Client: My target is a bacterial STAS/SEC14 domain-containing protein, possibly just one domain of it.

Target sequence: MMKEELVRIDKSKNRIYLYLEGFMDVDRARKLHDAYKEAISQCTPGFTVVTFAEDYKPGTPEVQELLRKMAKMAEHAGCRKVARVVGKTPLGGMQINRIVKSQATYPSRHFATAEEADAYLDSGEDE

Starting binder sequence: SSRSSLSSRGRREERREEELKIIRRAMKEAKAKIRKYANNKEMEQLYKELLKNVEEEEKEVLR

Predicted complex (target, then binder):
Amino acid sequence: MMKEELVRIDKSKNRIYLYLEGFMDVDRARKLHDAYKEAISQCTPGFTVVTFAEDYKPGTPEVQELLRKMAKMAEHAGCRKVARVVGKTPLGGMQINRIVKSQATYPSRHFATAEEADAYLDSGEDE
Amino acid sequence: SSRSSLSSRGRREERREEELKIIRRAMKEAKAKIRKYANNKEMEQLYKELLKNVEEEEKEVLR
């Protein structure tokens, strides 16, 4: 049985880990949206996010709209910055990047590994 | 001063170069997907729009 983790919180770091890896249909996108909303409610303004998008395939327009709502929620709740983990097929991550830029002002950057992403968010670097 | 510790401008330029590599890989991926989905209008259009967005991102990074 495969279990799909959608969201994880590290309250000690005020950090959310989002898992967008693989195919994202509308039902999964709705569940991700709702889980993210709940995770944000457990964080404080200035929270950071690691987005795992290593094999995320570009979403359809309906999925994109749910991702826009997620970016808007993060912006309104005071997200400080986002680190996006991408792999050899980064096009899906680039879709997320353009969506975030359309809805939010927090910086986001791409990394090859979760370790690099965490280090970037830990550093306090402005961009 | 440390030459291995790049200036803030030098570090920004290195980050820009890495981002451009990711962008250009994404452009190549998008072009391949457009060819793959030549007989599926909805999917072909999805990747054409995404290619345009990635090209815009490249322009923003270069400017």

Where does this 63-residue minibinder sit?

Consultant: Two binder helices lie across a nonpolar patch formed by the target's P90, L91 and M94, with charged target residues such as R98, K101, R109 and E125 nearby. All structures and binding effects here are predicted by evaluating computer-generated interfaces, not measured. Each candidate is built on, and compared with, the best design so far, the incumbent.

Client: The binder's A26, in the first helix, nestles against the target's P90, L91 and M94. What's the binding outcome of A to L at position 26?

Consultant: A large predicted reduction, with no reliable placement of the binder. Alanine probably fills the available space, so leucine would push the helix away.

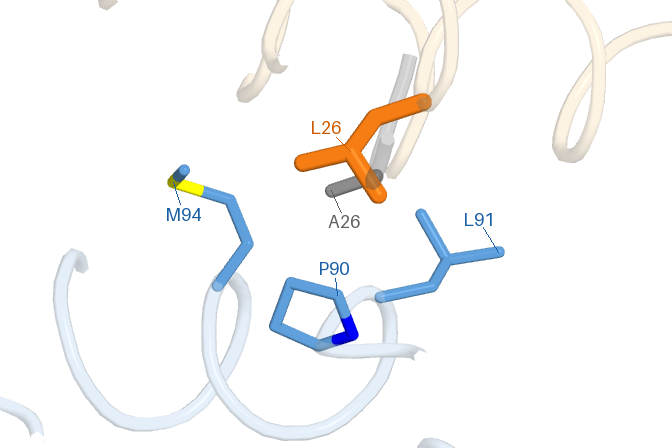
A to L at position 26, with the target's P90, L91 and M94; in close-ups the old side chain is gray, the new one orange and target residues blue. These views use one predicted model apiece and draw its polar contacts as dashes; some don't hold up in repeat predictions, and the text doesn't count them.

Client: The binder's E29 touches the target's T89 and L91 and hydrogen-bonds to the L91 backbone. How does E to Q at position 29 alter the interaction?

Consultant: The predicted interaction is diminished. Glutamine hydrogen-bonds to the backbone of the target's K88 and L91, but leaves T89, and the binder's R12 loses its salt bridge to the target's E127. A charged carboxylate may suit this backbone better than a neutral amide.

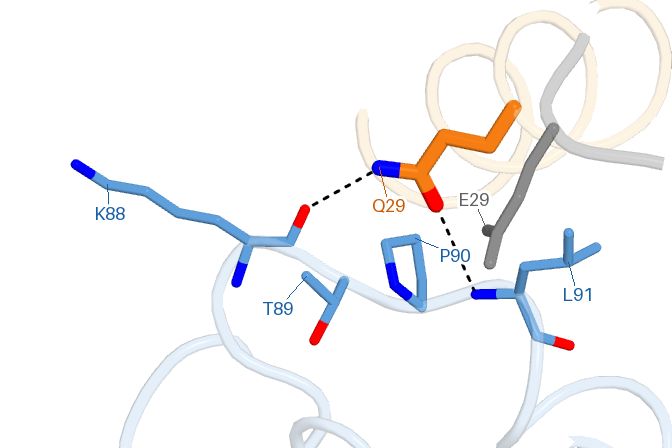
E to Q at position 29, with the target's K88, T89, P90 and L91.

Client: The binder's I22 rests on the target's P90 and H110, one turn from A26 on the nonpolar patch. What happens with I to V at position 22 plus A to Y at position 26?

Consultant: Predicted binding gets much weaker, and no convincing complex forms. Given the leucine result, crowding by tyrosine is the likely cause, though valine's share is unknown.

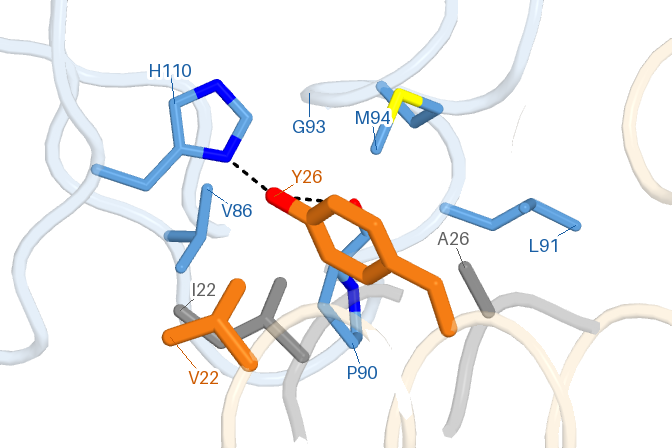
I to V at position 22 and A to Y at position 26, with target residues including P90, L91, M94 and H110.

Client: In the second helix, the binder's E57 touches the target's M94, hydrogen-bonds to N97 and forms salt bridges with R98 and K101. Is E to R at position 57 an upgrade?

Consultant: No, a large predicted downgrade. Arginine gives up those contacts and sits near the target's K101 and R109, probably replacing attraction with repulsion.

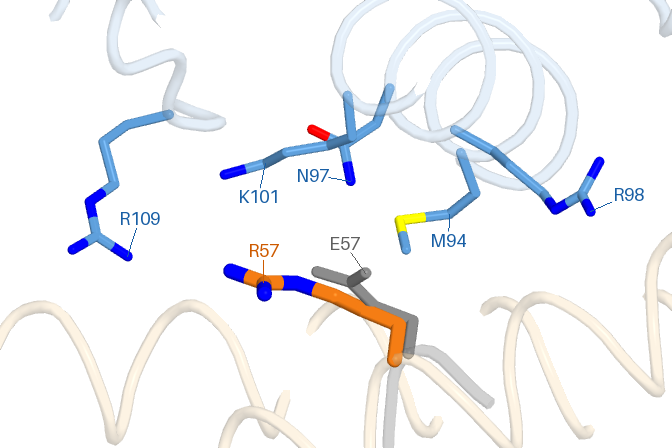
E to R at position 57, with the target's M94, N97, R98, K101 and R109.

Client: The binder's R15 forms a salt bridge with the target's E125 and lies close to its positive R109. With R to Y at position 15, is binding tightened or loosened?

Consultant: Tightened, by the look of the prediction. Tyrosine lies against the target's R109. Removing the repulsion and offering arginine an aromatic face apparently outweighs the lost salt bridge. This candidate becomes the incumbent.

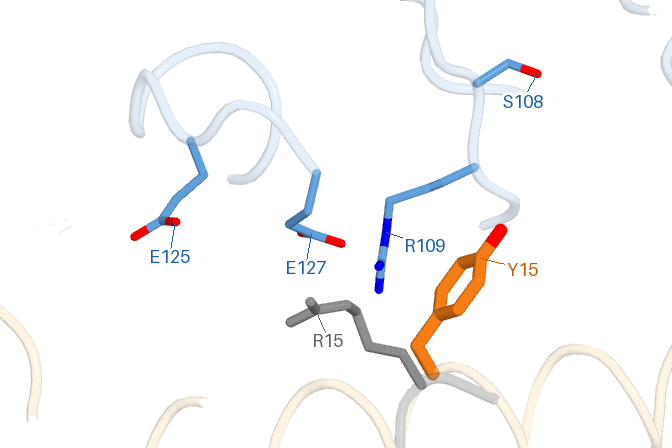
R to Y at position 15, with the target's S108, R109, E125 and E127.

Client: The binder's R11 now pairs with the target's E125, and its N53 touches the target's R98. Can I make R to V at position 11 and N to V at position 53 without losing binding?

Consultant: No, predicted binding drops. V11 has no lasting target contact. V53 still touches R98, but the binder's E57 and E60 lose their salt bridges to that arginine, and E57 loses its hydrogen bond to the target's N97. Losing these polar contacts probably hurts, though either mutation could be responsible.

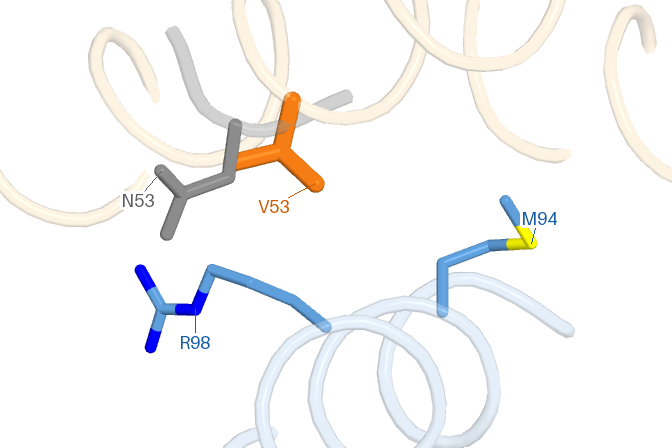
N to V at position 53, with the target's M94 and R98.

Client: The binder's R25 lies along the target's K88 and P90. What's the outcome of R to F at position 25?

Consultant: A large reduction in predicted binding. Phenylalanine keeps P90 and loses K88, a modest change that doesn't explain so big a drop.

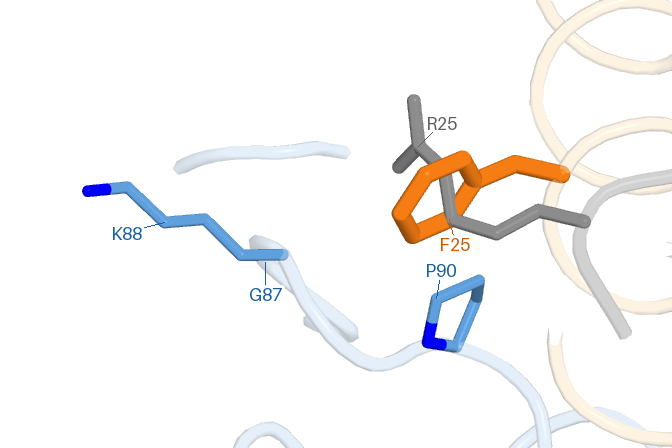
R to F at position 25, with the target's G87, K88 and P90.

Client: Back to the binder's E29, which meets the target's T89 and L91, including the L91 backbone. How does I in place of E at position 29 alter the interaction?

Consultant: The modelled interaction is greatly diminished, and the binder finds no dependable position. Isoleucine's side chain cannot hydrogen-bond, which suggests this spot needs a polar partner for the target's backbone.

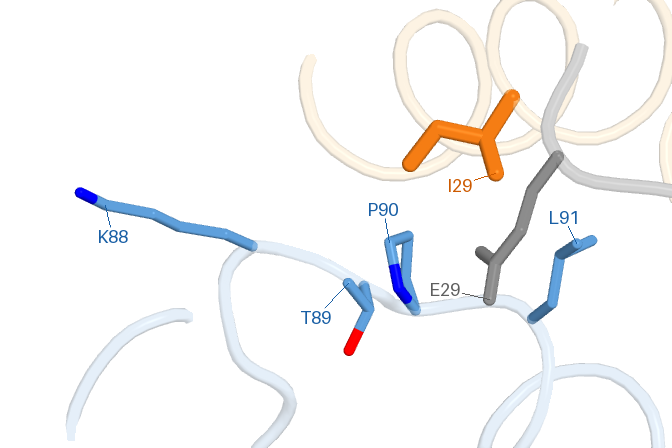
E to I at position 29, with the target's K88, T89, P90 and L91.

Client: The binder's E18 makes no consistent target contact, while its N53 touches the target's R98. What happens with E to F at position 18 and N to D at position 53?

Consultant: Predicted binding improves. F18 settles against the target's V86, H110, F111 and A112, plausibly burying unused surface. D53 touches R98 and adds a hydrogen bond to it involving backbone, and the binder's E56 and E57 also close against that arginine. Either mutation or both may help, and both enter the new incumbent.

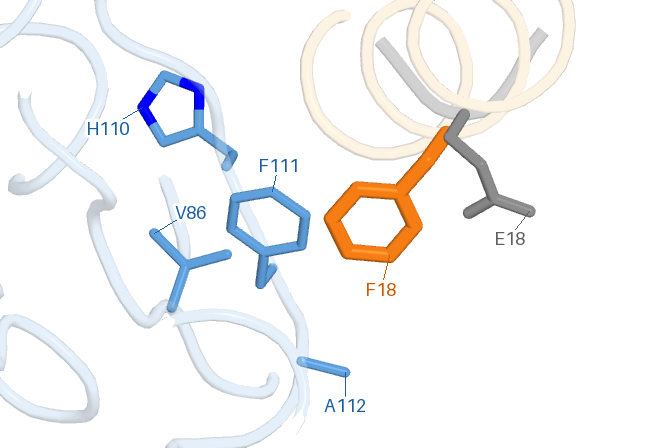
E to F at position 18, with the target's V86, H110, F111 and A112.

Client: The binder's E19 touches and hydrogen-bonds to the target's H110, and its V54 rests on the target's M94. Is E to T at position 19 with V to E at position 54 an upgrade?

Consultant: No, a predicted downgrade. T19 loses H110, while E54 meets the target's L91 and M94. The binder's Y15 also leaves the target's F111 and Y120, which it touches in the incumbent. The lost hydrogen bond and a charge on nonpolar surface could each cost something, despite new polar contacts elsewhere.

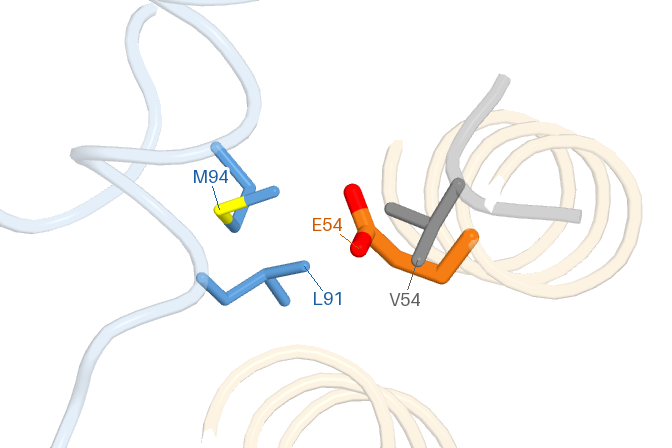
V to E at position 54, with the target's L91 and M94.

Client: The binder's F18 sits against the target's V86, H110, F111 and A112. With F to Y at position 18, is binding tightened or loosened?

Consultant: Seemingly neither, in the prediction. Tyrosine keeps H110 and F111 and hydrogen-bonds to the A112 backbone, but loses V86, while the binder's Y15 slips off the target's F111 and Y120. Gains and losses appear to cancel, so F18 stays.

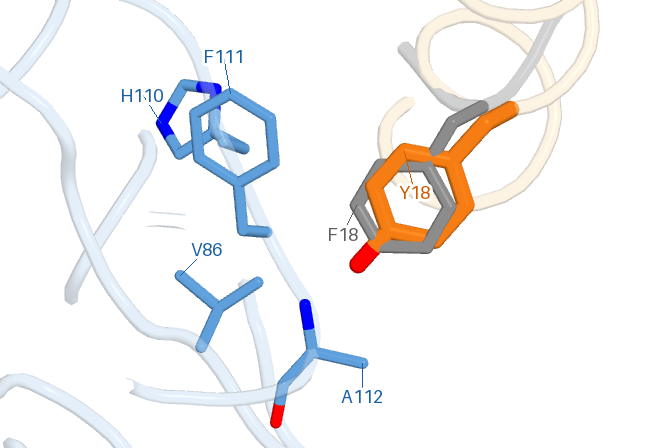
F to Y at position 18, with the target's V86, H110, F111 and A112.

Client: The binder's R25 touches the target's K88 and P90, and its Y47 touches P58 and L91. Can I make R to Y at position 25 and Y to F at position 47 without losing binding?

Consultant: Yes, binding is expected to hold steady, though the incumbent remains. F47 keeps the same partners, so the hydroxyl seems dispensable. Y25 touches only P90, just as F25 does, and the contacts don't explain why this candidate fares so much better than that one.

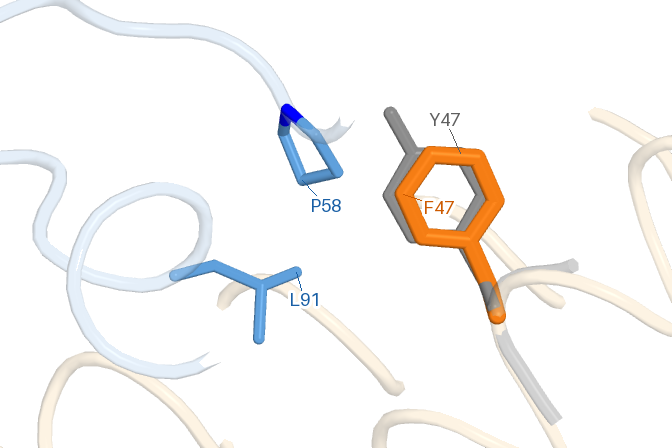
Y to F at position 47, with the target's P58 and L91.

Client: The binder's R12 forms a salt bridge with the target's E127. What's the outcome of R to Q at position 12?

Consultant: No meaningful predicted shift, so R12 stays. Glutamine hydrogen-bonds to the target's R109 instead, perhaps an even trade for a salt bridge at the target's chain end.

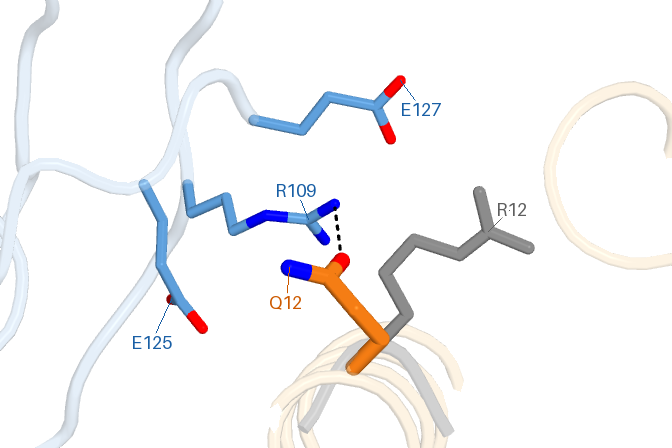
R to Q at position 12, with the target's R109, E125 and E127.

Client: The binder's E57 still engages the target's N97, R98 and K101. How does E to W at position 57 alter the interaction?

Consultant: The computed interaction is diminished. Tryptophan touches the target's M94, N97 and H110 but forms no salt bridges, and the binder's R11 and Y15 lose contacts too. The binder's D53 gains a salt bridge to R98, apparently without making up the loss. Together with the arginine result, this suggests position 57 needs its negative charge.

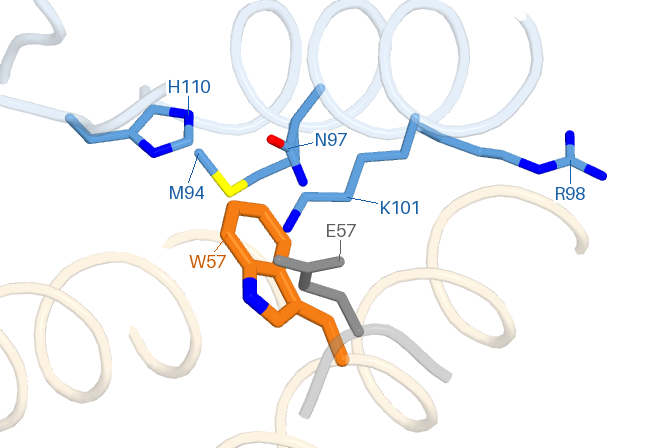
E to W at position 57, with the target's M94, N97, R98, K101 and H110.

Client: The binder's L50 touches the target's P58, L91 and Q95, and its E60 pairs with R98 and K101. What happens with L to Q at position 50 and E to Y at position 60?

Consultant: Nothing really; predicted binding is roughly unchanged, and the incumbent stands. Q50 keeps leucine's partners, while Y60 has no stable target contact. Position 60 may matter less than 57, or gains elsewhere, such as the binder's I23 meeting the target's M94, may compensate.

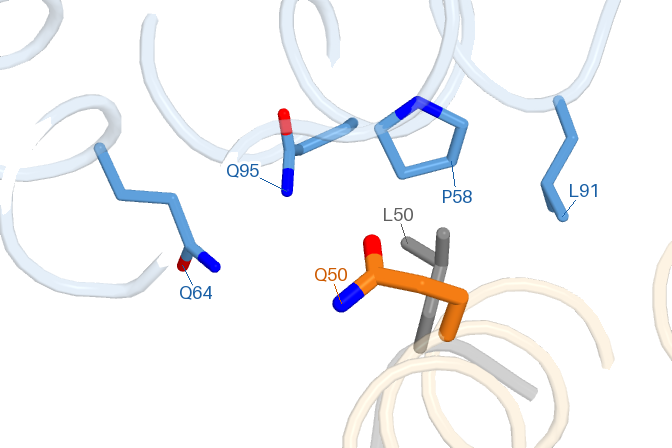
L to Q at position 50, with the target's P58, Q64, L91 and Q95.

Client: The binder's A26 sits against the target's P90 and L91, and its D53 touches and hydrogen-bonds to R98. Is A to I at position 26 with D to E at position 53 an upgrade?

Consultant: No, a large predicted downgrade, with no credible bound arrangement. Crowding at position 26 again seems likely, although the longer side chain at 53 may contribute.

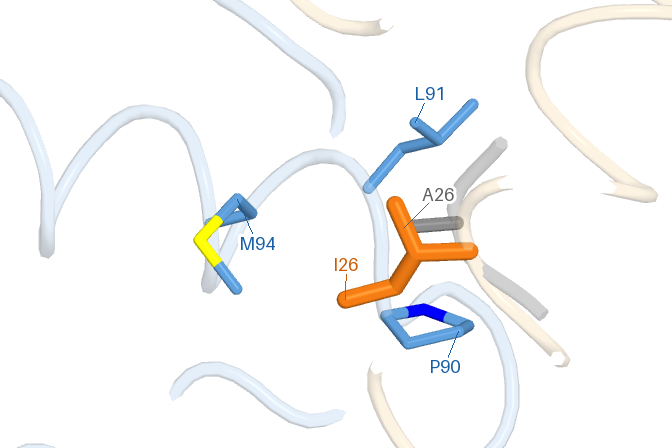
A to I at position 26, with the target's P90, L91 and M94.

Client: Which design is best overall?

Consultant: The one carrying R to Y at position 15, E to F at position 18 and N to D at position 53. It is predicted to bind far better than the start, with a confidently modelled interface.

Final binder sequence: SSRSSLSSRGRREEYREFELKIIRRAMKEAKAKIRKYANNKEMEQLYKELLKDVEEEEKEVLR

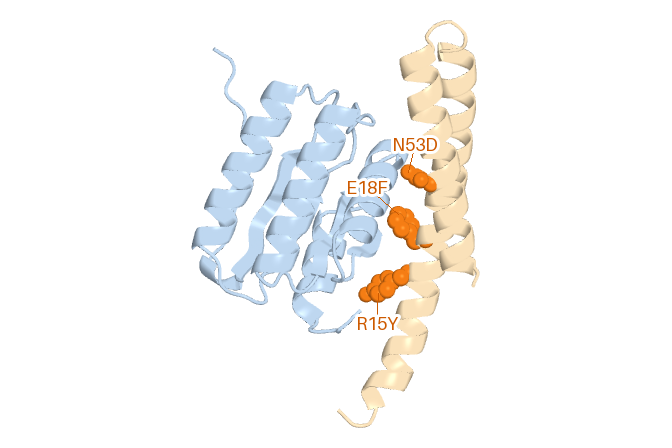
The whole final complex, with the target pale blue, the binder pale orange and side chains that differ from the start as orange spheres.

Client: So what does this target want from a binder?

Consultant: The predictions favor a close fit over the target's P90, L91 and M94, with a small alanine at binder position 26 and nonpolar support from I22, A30 and V54. They favor glutamate at 29 for the target's L91 backbone, and glutamate at 57 for its N97, R98 and K101. Aromatic side chains suit position 15, against the target's R109, and position 18, against its strand around H110 and F111. Aspartate at 53 fits beside the target's R98, though its own contribution is unresolved.

Binder positions 12, 47, 50 and 60 tolerate the alternatives tried, the latter three in paired mutations. The predictions argue against bulk at 26, replacing either key glutamate, phenylalanine at 25, and positive charge facing the target's K101 or R109.